Substitutions in a minibinder against a Streptomyces AbfB domain-containing protein

The target is an AbfB domain-containing protein from Streptomyces, possibly a single domain of it: MSSIAPVSGGVALPTDTTRSLQSVNFPGRYAAVRSDSLGYLDPVSTSSTTPVKQSATFTIVPGLADGSCYSFRDASGRYLRHKNLRIGFDAPGGTALFNKDATYCARPGSTAGSVSLESYNYPGRYLRHYNYELRIDPIQDTATFRADSSFKAVNPWA

The starting minibinder is: MLEDFYNTQMMVVNETPELKPKRGFLEKIVLFFVKKLEKIIKSGKYSEDELEEIQHEQMNILLNFLDEEVEEAKSQ

This is the structural model for those sequences.
């Protein structure tokens, strides 16, 4: 029984490792935190500065609210979380609510090897980029939304 | 808190085609929730963490209401 992984068996993310989250439809861009502590989809390349590469590097950990899901910690110890539907990076608040806001459950992405990230406490809403800002939006059955909400966990830039 | 709550809810209304024709009505609903939150904040009875949880609960209630309005509009 529990040894048979259903649809999600091929979408598991490596835990306790650093990765960058590459956009499927904008493959030169990655989930990143900027100096305003908000999440963006920013360009990163081999010519990028160390701070830029670090801004797109996160430690994937078991989800703060549910270990079968995931949380994403930046270099300064802040967690990717939604607040007012916008993705930001905040120091852990130590509350159940913060833990839920910072927990995302992996689902299949739009292409092989990609994942989408469903909000733990706002089910049906997925991490996606919109005008290069990261937010959680309701799932839509369109190619655009599926691509906008799909990421590959690749070797970290920093 | 109150301005961010209002702006977030109105963003959802404005970005959702099924909700746009009802914007005037929906804004009144959003403002009702804002006023409720304002009274809760002004009561002085709650910590910052408790206010955040209350705001989360109100956000969920309102988002569920908007989801129902979308489904109703699709059934027309």
């Amino acid at each position: 029984m529990s040894s048979i992984a259903p649809v999600s068996g091929g979408v598991a993310l490596p835990t306790d490792t650093t990765r960058s989250l590459q956009s499927v439809n904008f493959p030169g861009r990655y989930a990143a935190v900027r100096s305003d502590s908000l999440g963006y989809l920013d360009p990163v390349s081999t010519s990028s500065t160390t701070p830029v590469k670090q801004s797109a590097t996160f430690t994937i950990v078991p989800g703060l609210a549910d270990g079968s899901c995931y949380s994403f910690r930046d270099a300064s110890g802040r967690y990717l979380r939604h607040k007012n539907l916008r993705i930001g990076f905040d120091a852990p608040g130590g509350t159940a609510l913060f833990n839920k806001d910072a927990t995302y459950c992996a689902r299949p992405g739009s292409t092989a090897g990609s994942v989408s990230l469903e909000s733990y406490n706002y089910p049906g809403r997925y991490l996606r980029h919109y005008n290069y800002e990261l937010r959680i939006d309701p799932i839509q059955d369109t190619a655009t939304f599926r691509a906008d909400s799909s990421f590959k966990a690749v070797n970290p830039w920093a | 808190m109150l301005e961010d709550f209002y702006n977030t809810q109105m963003m959802v209304v404005n970005e959702t085609p099924e909700l746009k024709p009802k914007r005037g009505f929906l804004e009144k609903i959003v403002l009702f929730f804002v006023k409720k939150l304002e009274k809760i904040i002004k009561s002085g009875k709650y910590s910052e963490d408790e206010l955040e949880e209350i705001q989360h609960e109100q956000m969920n209630i309102l988002l569920n209401f908007l989801d129902e309005e979308v489904e109703e509009a699709k059934s027309q």

Every structure and every effect on binding described here is predicted by computation, not measured.

What happens with leucine in place of Asp49, in the binder's third helix? The design ranks worse, so the starting sequence remains the parent, the design on which the next step builds. Asp49 rests against target Thr95, whereas the variant cannot be placed reliably on the target. A polar side chain may suit that threonine better than a hydrocarbon does.

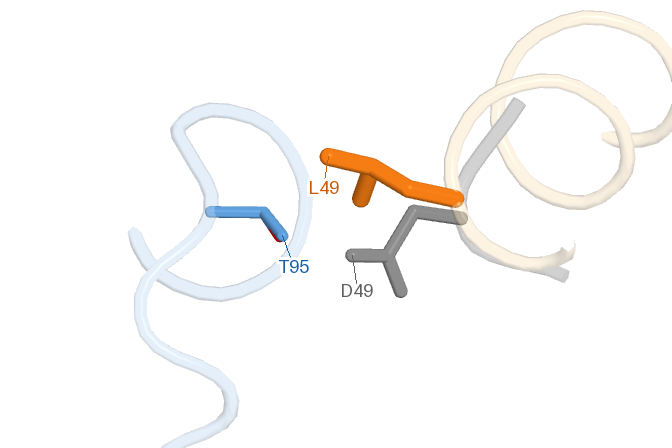
Leucine (orange, the new side chain) in place of Asp49 (gray, the old one) is overlaid on the parent's pose, with target Thr95 in blue. Each close-up shows one of several predicted models, with close polar atoms joined by dashes; the text goes by what most predictions agree on, which may be fewer bonds.

How does the binder fare with alanine in place of Asp4 and leucine in place of Glu15, both in its first helix? Predicted affinity decreases, and the pair is dropped. Asp4 only grazes target Asn84, but Glu15 forms a salt bridge with target Arg135, which uncharged leucine cannot do. That loss is the likelier cause, although the substitutions come together and the variant's position is uncertain.

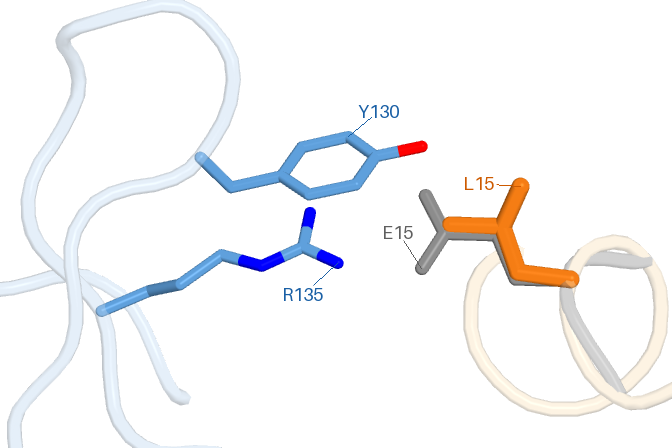
Leucine in place of Glu15 is overlaid on the parent's pose, with target Tyr130 and Arg135.

What does alanine in place of Leu63 do in the third helix? It ranks worse and is not kept. Leu63 lies against target Tyr122, and with alanine no dependable complex emerges. A lone methyl group is probably too short to supply the same nonpolar contact.

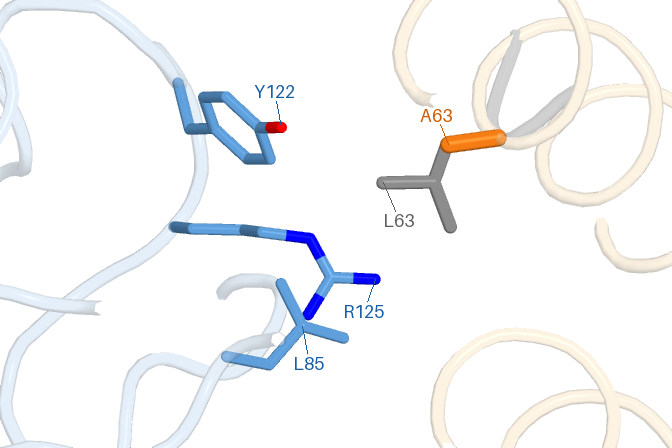
Alanine in place of Leu63 is overlaid on the parent's pose, with target Leu85, Tyr122 and Arg125.

What follows from aspartate in place of Met11, in the first helix? Predicted affinity decreases, and the parent stands. Met11 brushes target Leu85 and Arg135, while the variant has no well-defined placement. Aspartate could in principle pair with the arginine, but it may be too short to reach, leaving its charge beside a nonpolar leucine.

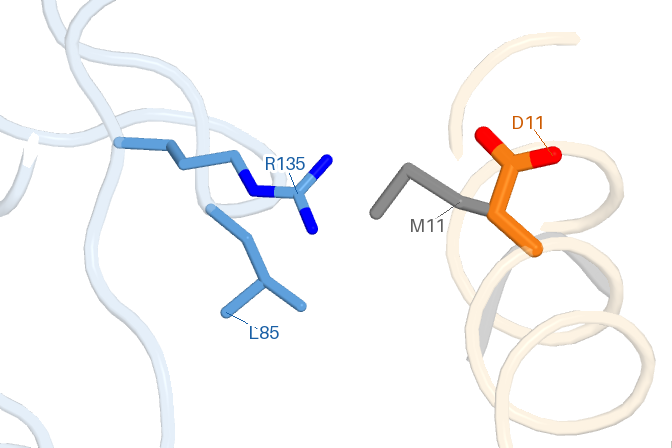
Aspartate in place of Met11 is overlaid on the parent's pose, with target Leu85 and Arg135.

How does tryptophan in place of Asn60, in the third helix, compare? It ranks far better and becomes the parent. Asn60 hardly reaches target Tyr122, whereas tryptophan settles against both Tyr122 and the neighboring Pro123. Tyrosine and proline rings are good partners for a broad aromatic surface, so added nonpolar contact plausibly explains the gain.

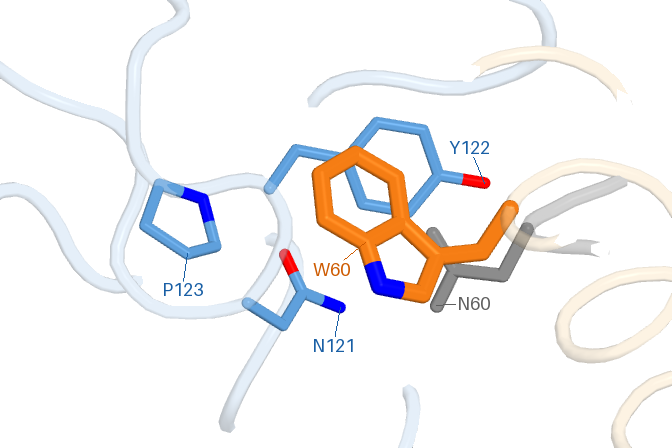
Tryptophan in place of Asn60 is shown with target Asn121, Tyr122 and Pro123.

What comes of isoleucine in place of Val12, in the first helix, with lysine in place of Glu53, in the third? Predicted affinity decreases sharply, and neither is kept. Val12 has only marginal contact with target Leu85, as Glu53 does with target Leu97, and the variant finds no convincing position. One substitution adds bulk and the other reverses a charge, but such light contacts do not explain so large a loss.

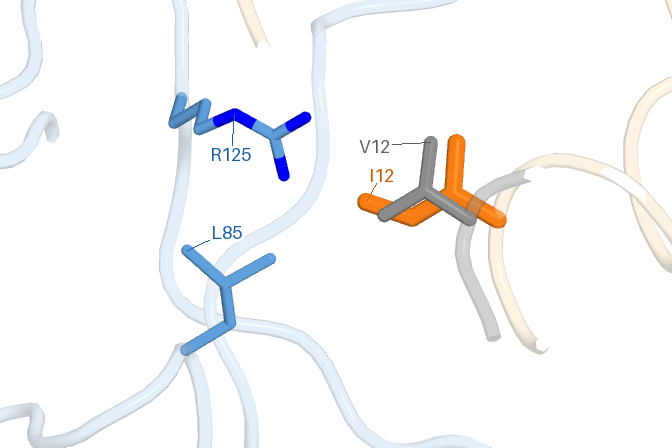
Isoleucine in place of Val12 is shown with target Leu85 and Arg125.

What about glycine in place of Gln9, in the first helix, with asparagine in place of Trp60? This step ranks far worse, so the parent stays. Gln9 has no lasting contact with the target, while Trp60 covers target Tyr122 and Pro123, and the variant's placement is unreliable. Undoing the earlier gain at position 60 probably matters most, though flexible glycine may also weaken its helix.

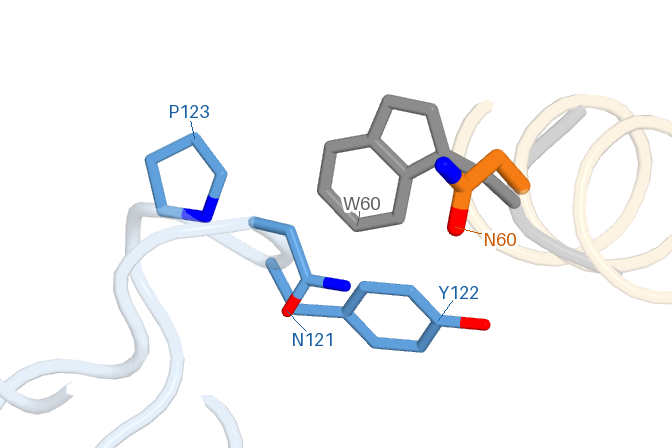
Asparagine in place of Trp60 is overlaid on the parent's pose, with target Asn121, Tyr122 and Pro123.

What happens with serine in place of His56 and leucine in place of Trp60, a turn apart in the third helix? Predicted affinity increases, and both pass into the new parent. His56 lies against target Leu97, Asn121 and Tyr122. Serine keeps the Leu97 contact and hydrogen bonds with Tyr122, including through backbone. Leucine at 60 retains contact with target Tyr122 but gives up Pro123. The smaller side chains may let the helix sit more snugly against this loop, though neither can be credited alone.

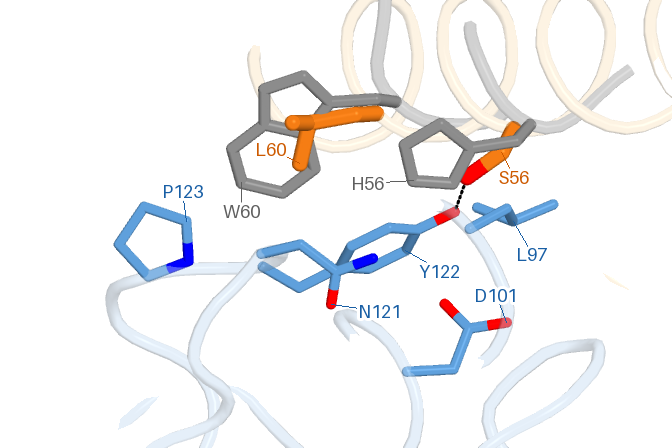
Serine in place of His56 and leucine in place of Trp60 are shown with target Leu97, Asp101, Asn121, Tyr122 and Pro123.

How does tyrosine in place of Met59, in the third helix, fare? It ranks far worse, and methionine stays. Met59 presses against target Tyr122, whereas the new ring contacts target Asn84 and Leu85 instead. A slender, flexible side chain seems to fit beside Tyr122 in a way that a rigid ring cannot.

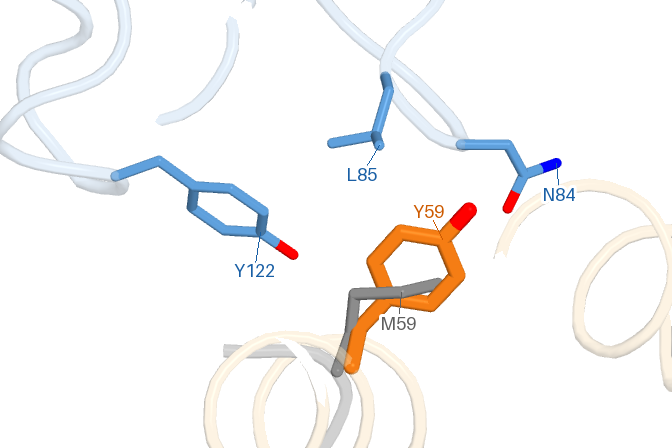
Tyrosine in place of Met59 is shown with target Asn84, Leu85 and Tyr122.

What is the effect of leucine in place of Ser56 together with tryptophan in place of Met59? Predicted affinity decreases greatly, leaving the parent unchanged. Both original residues engage target Tyr122, and the variant yields no trustworthy complex. Leucine lacks serine's hydrogen-bonding hydroxyl, and tryptophan again puts a ring at 59, so either could be responsible.

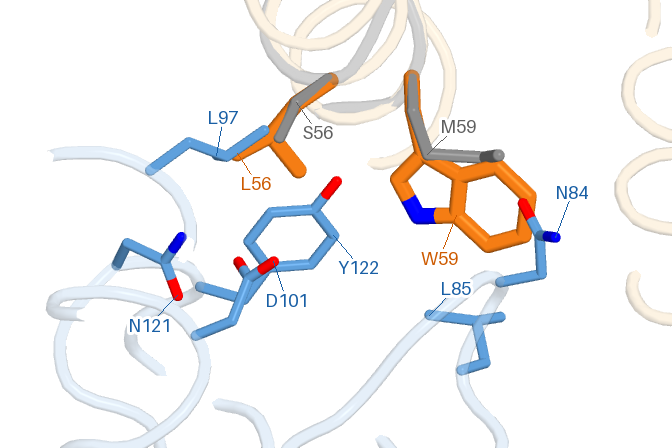
Leucine in place of Ser56 and tryptophan in place of Met59 are overlaid on the parent's pose, with target Asn84, Leu85, Leu97, Asp101, Asn121 and Tyr122.

Where does the design rank with isoleucine in place of Val30, in the second helix, and glutamine in place of Leu60? It ranks worse and is set aside. Neither residue at 30 has a stable target contact. Glutamine touches target Tyr122, as leucine does, and adds a hydrogen bond to the backbone of target Asn121, while binder Gln55 gains one to target Asn84. These bonds may not repay the cost of taking polar groups out of water, though an effect of position 30 on the fold cannot be excluded.

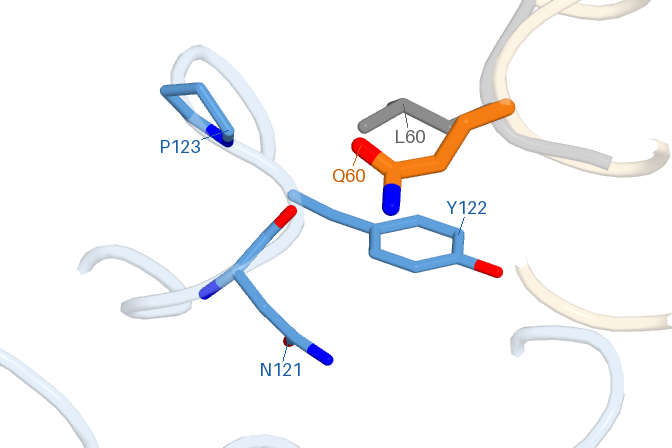
Glutamine in place of Leu60 is shown with target Asn121, Tyr122 and Pro123.

What do serine in place of Asp49 and valine in place of Ser56 do together? They rank far worse, and both are discarded. In this parent Asp49 only skims target Thr95, while Ser56 touches target Leu97 and hydrogen bonds with Tyr122. The variant cannot be positioned with confidence. Valine, branched and without a hydroxyl, is the stronger suspect, but it is not tested alone.

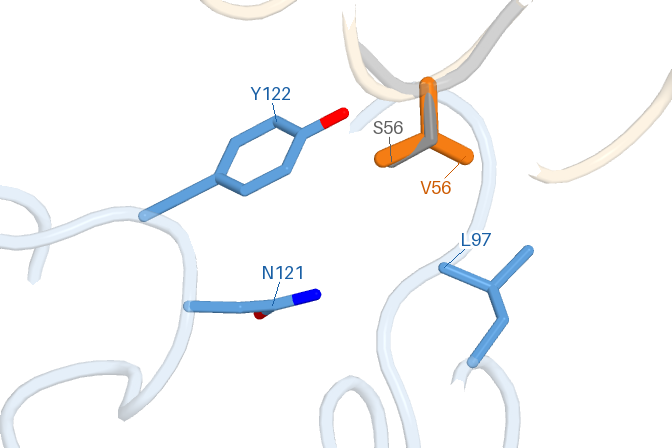
Valine in place of Ser56 is overlaid on the parent's pose, with target Leu97, Asn121 and Tyr122.

What results from asparagine in place of Thr8, in the first helix? There is a large decrease in predicted affinity, so threonine remains. Thr8 nestles against target Asn84 and Leu85. Asparagine stays on Asn84 and hydrogen bonds to its backbone but loses Leu85, while binder Glu52 gains a salt bridge with target Arg81. Threonine's methyl-bearing shape beside the leucine appears to be worth more than these new polar contacts.

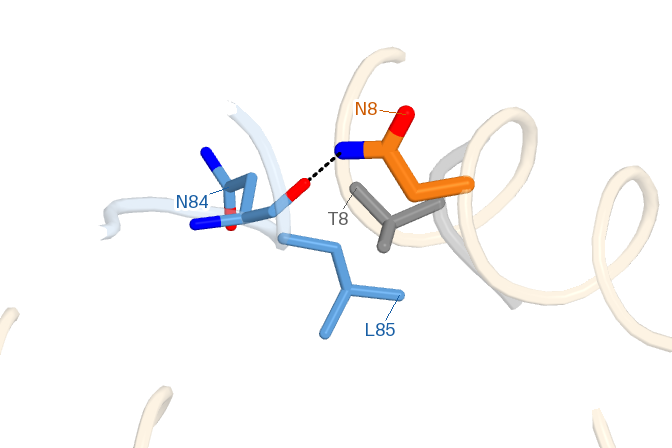
Asparagine in place of Thr8 is shown with target Asn84 and Leu85.

How does leucine in place of Glu52, in the third helix, compare? It ranks about the same, and the parent is retained. Both side chains make only glancing contact with target Leu97. The position seems too peripheral for leucine to gain much from that nonpolar neighbor.

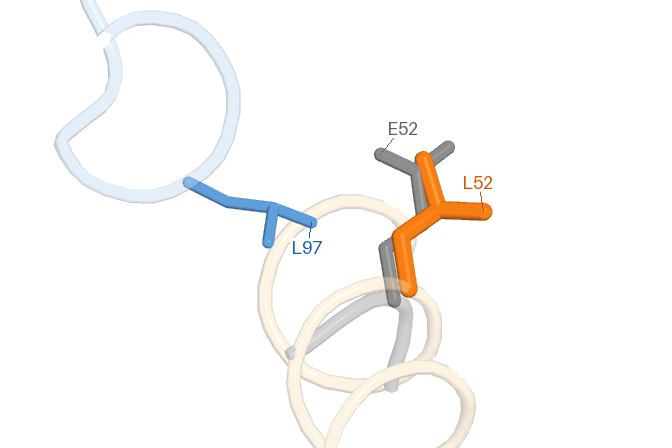
Leucine in place of Glu52 is shown with target Leu97.

What does isoleucine in place of Val12 do on its own? Predicted affinity decreases, and valine is kept. Val12 scarcely meets target Leu85, whereas isoleucine makes fuller contact with it. That contact alone does not explain the result, but the extra bulk may nudge the first helix out of its preferred position.

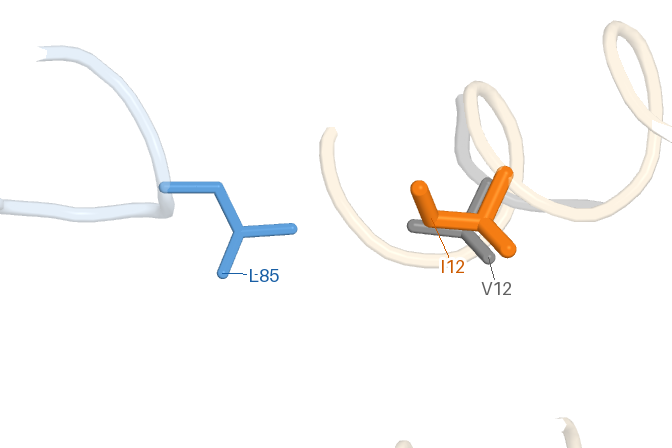
Isoleucine in place of Val12 is shown with target Leu85.

What about leucine in place of Ser56 with methionine in place of Leu63? The pair ranks far worse and goes no further. In the parent, Ser56 hydrogen bonds with target Tyr122, and Leu63 sits among target Leu85, Tyr122 and Arg125. No reliable arrangement is found for the variant. The loss fits the other steps that put a nonpolar residue at 56, although each includes a second substitution, and methionine may also fill the site at 63 less well.

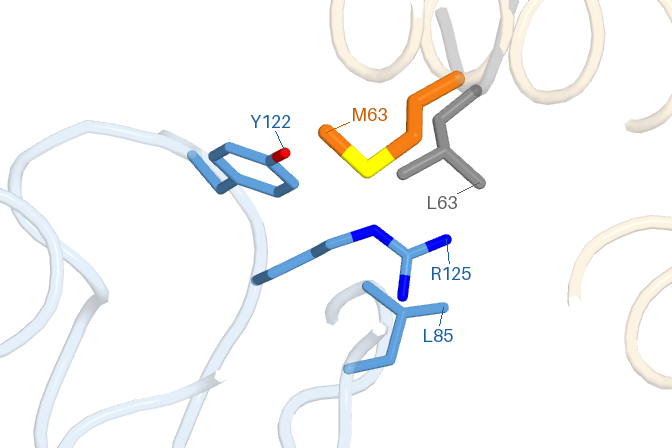
Methionine in place of Leu63 is overlaid on the parent's pose, with target Leu85, Tyr122 and Arg125.

What follows from methionine in place of Phe65, in the third helix? Predicted affinity is essentially unchanged, and the parent stays. Neither residue keeps up any contact with the target, which probably explains why exchanging these nonpolar side chains matters little.

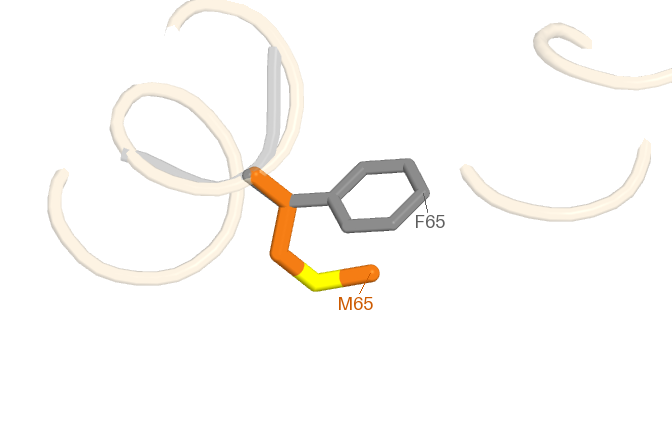
Methionine in place of Phe65 is shown, with no target residue near enough to draw.

How does the binder fare with tyrosine in place of both Glu52 and Glu53? It ranks far worse, and the glutamates stay. Both lightly touch target Leu97, and Glu53 also brushes target Lys100. The variant docks differently: Tyr52 lies against target Phe26, His129, Tyr130, Asn131 and Tyr132 and hydrogen bonds to His129, while Tyr53 meets target Thr144. The rings appear to favor another patch, where their contacts do not make up for leaving the original arrangement.

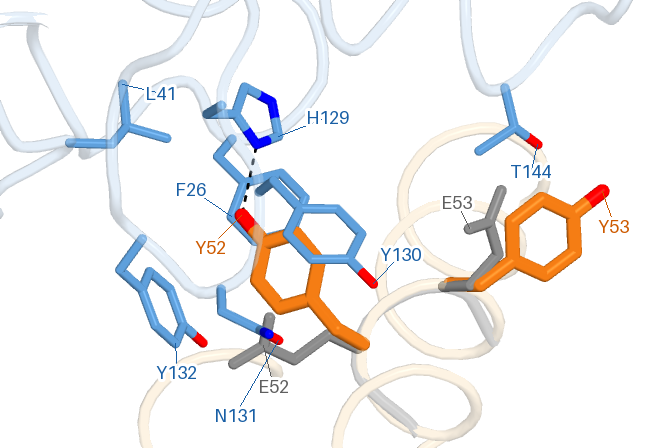
Tyrosines in place of Glu52 and Glu53 are shown with the parent overlaid on the new pose, beside target Phe26, Leu41, His129, Tyr130, Asn131, Tyr132 and Thr144.

What happens with leucine in place of Val12 and isoleucine in place of Leu63? Predicted affinity decreases steeply, and neither is adopted. Leucine at 12 leans on target Leu85, which valine only grazes, while isoleucine at 63 keeps the contacts with target Leu85, Tyr122 and Arg125. No lost contact accounts for the result. Crowding at 12 or altered branching at 63 could spoil the fit.

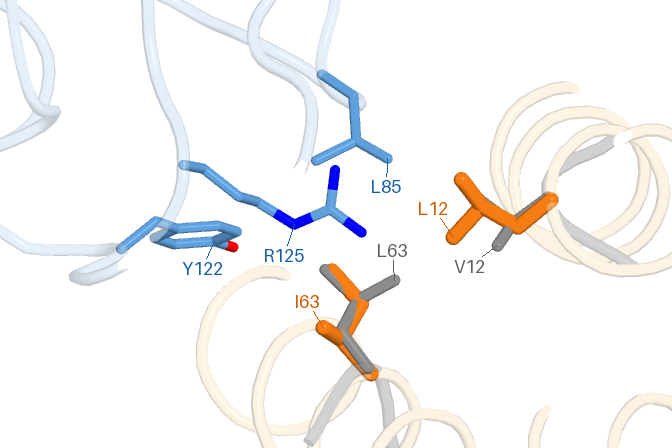
Leucine in place of Val12 and isoleucine in place of Leu63 are shown with target Leu85, Tyr122 and Arg125.

The best design overall carries serine in place of His56 and leucine in place of Asn60. It ranks far better than the start, and its interface is predicted with confidence.

Its sequence is: MLEDFYNTQMMVVNETPELKPKRGFLEKIVLFFVKKLEKIIKSGKYSEDELEEIQSEQMLILLNFLDEEVEEAKSQ

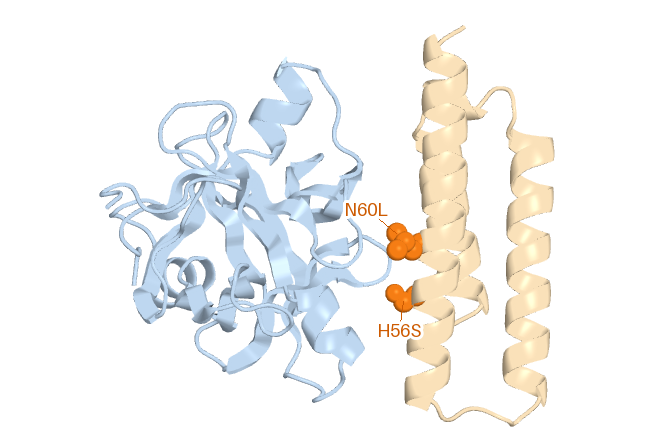
The whole final complex shows the target in pale blue and the binder in pale orange, with side chains that differ from the start as orange spheres.

What does this target want from a binder? The predictions favor a third helix that gathers around target Tyr122. At binder position 56 they favor small, polar serine, which hydrogen bonds with that tyrosine and touches target Leu97, although its contribution is never isolated. They favor flexible methionine at 59 and a sizable hydrophobic residue at 60, where tryptophan helps alone and leucine serves alongside Ser56. At 63 they favor leucine, spanning target Leu85, Tyr122 and Arg125. The first helix adds Thr8 against target Asn84 and Leu85, and Glu15 paired with target Arg135.

The predictions disfavor aromatic rings at binder position 59, alanine at 63, asparagine at 8, aspartate at 11, leucine at 49 and enlarging Val12. Designs with leucine or valine at 56, or tyrosines at both 52 and 53, also rank far worse. Extra hydrogen bonds or salt bridges do not by themselves raise predicted affinity, which seems to depend more on a close fit around target Tyr122 and Leu85.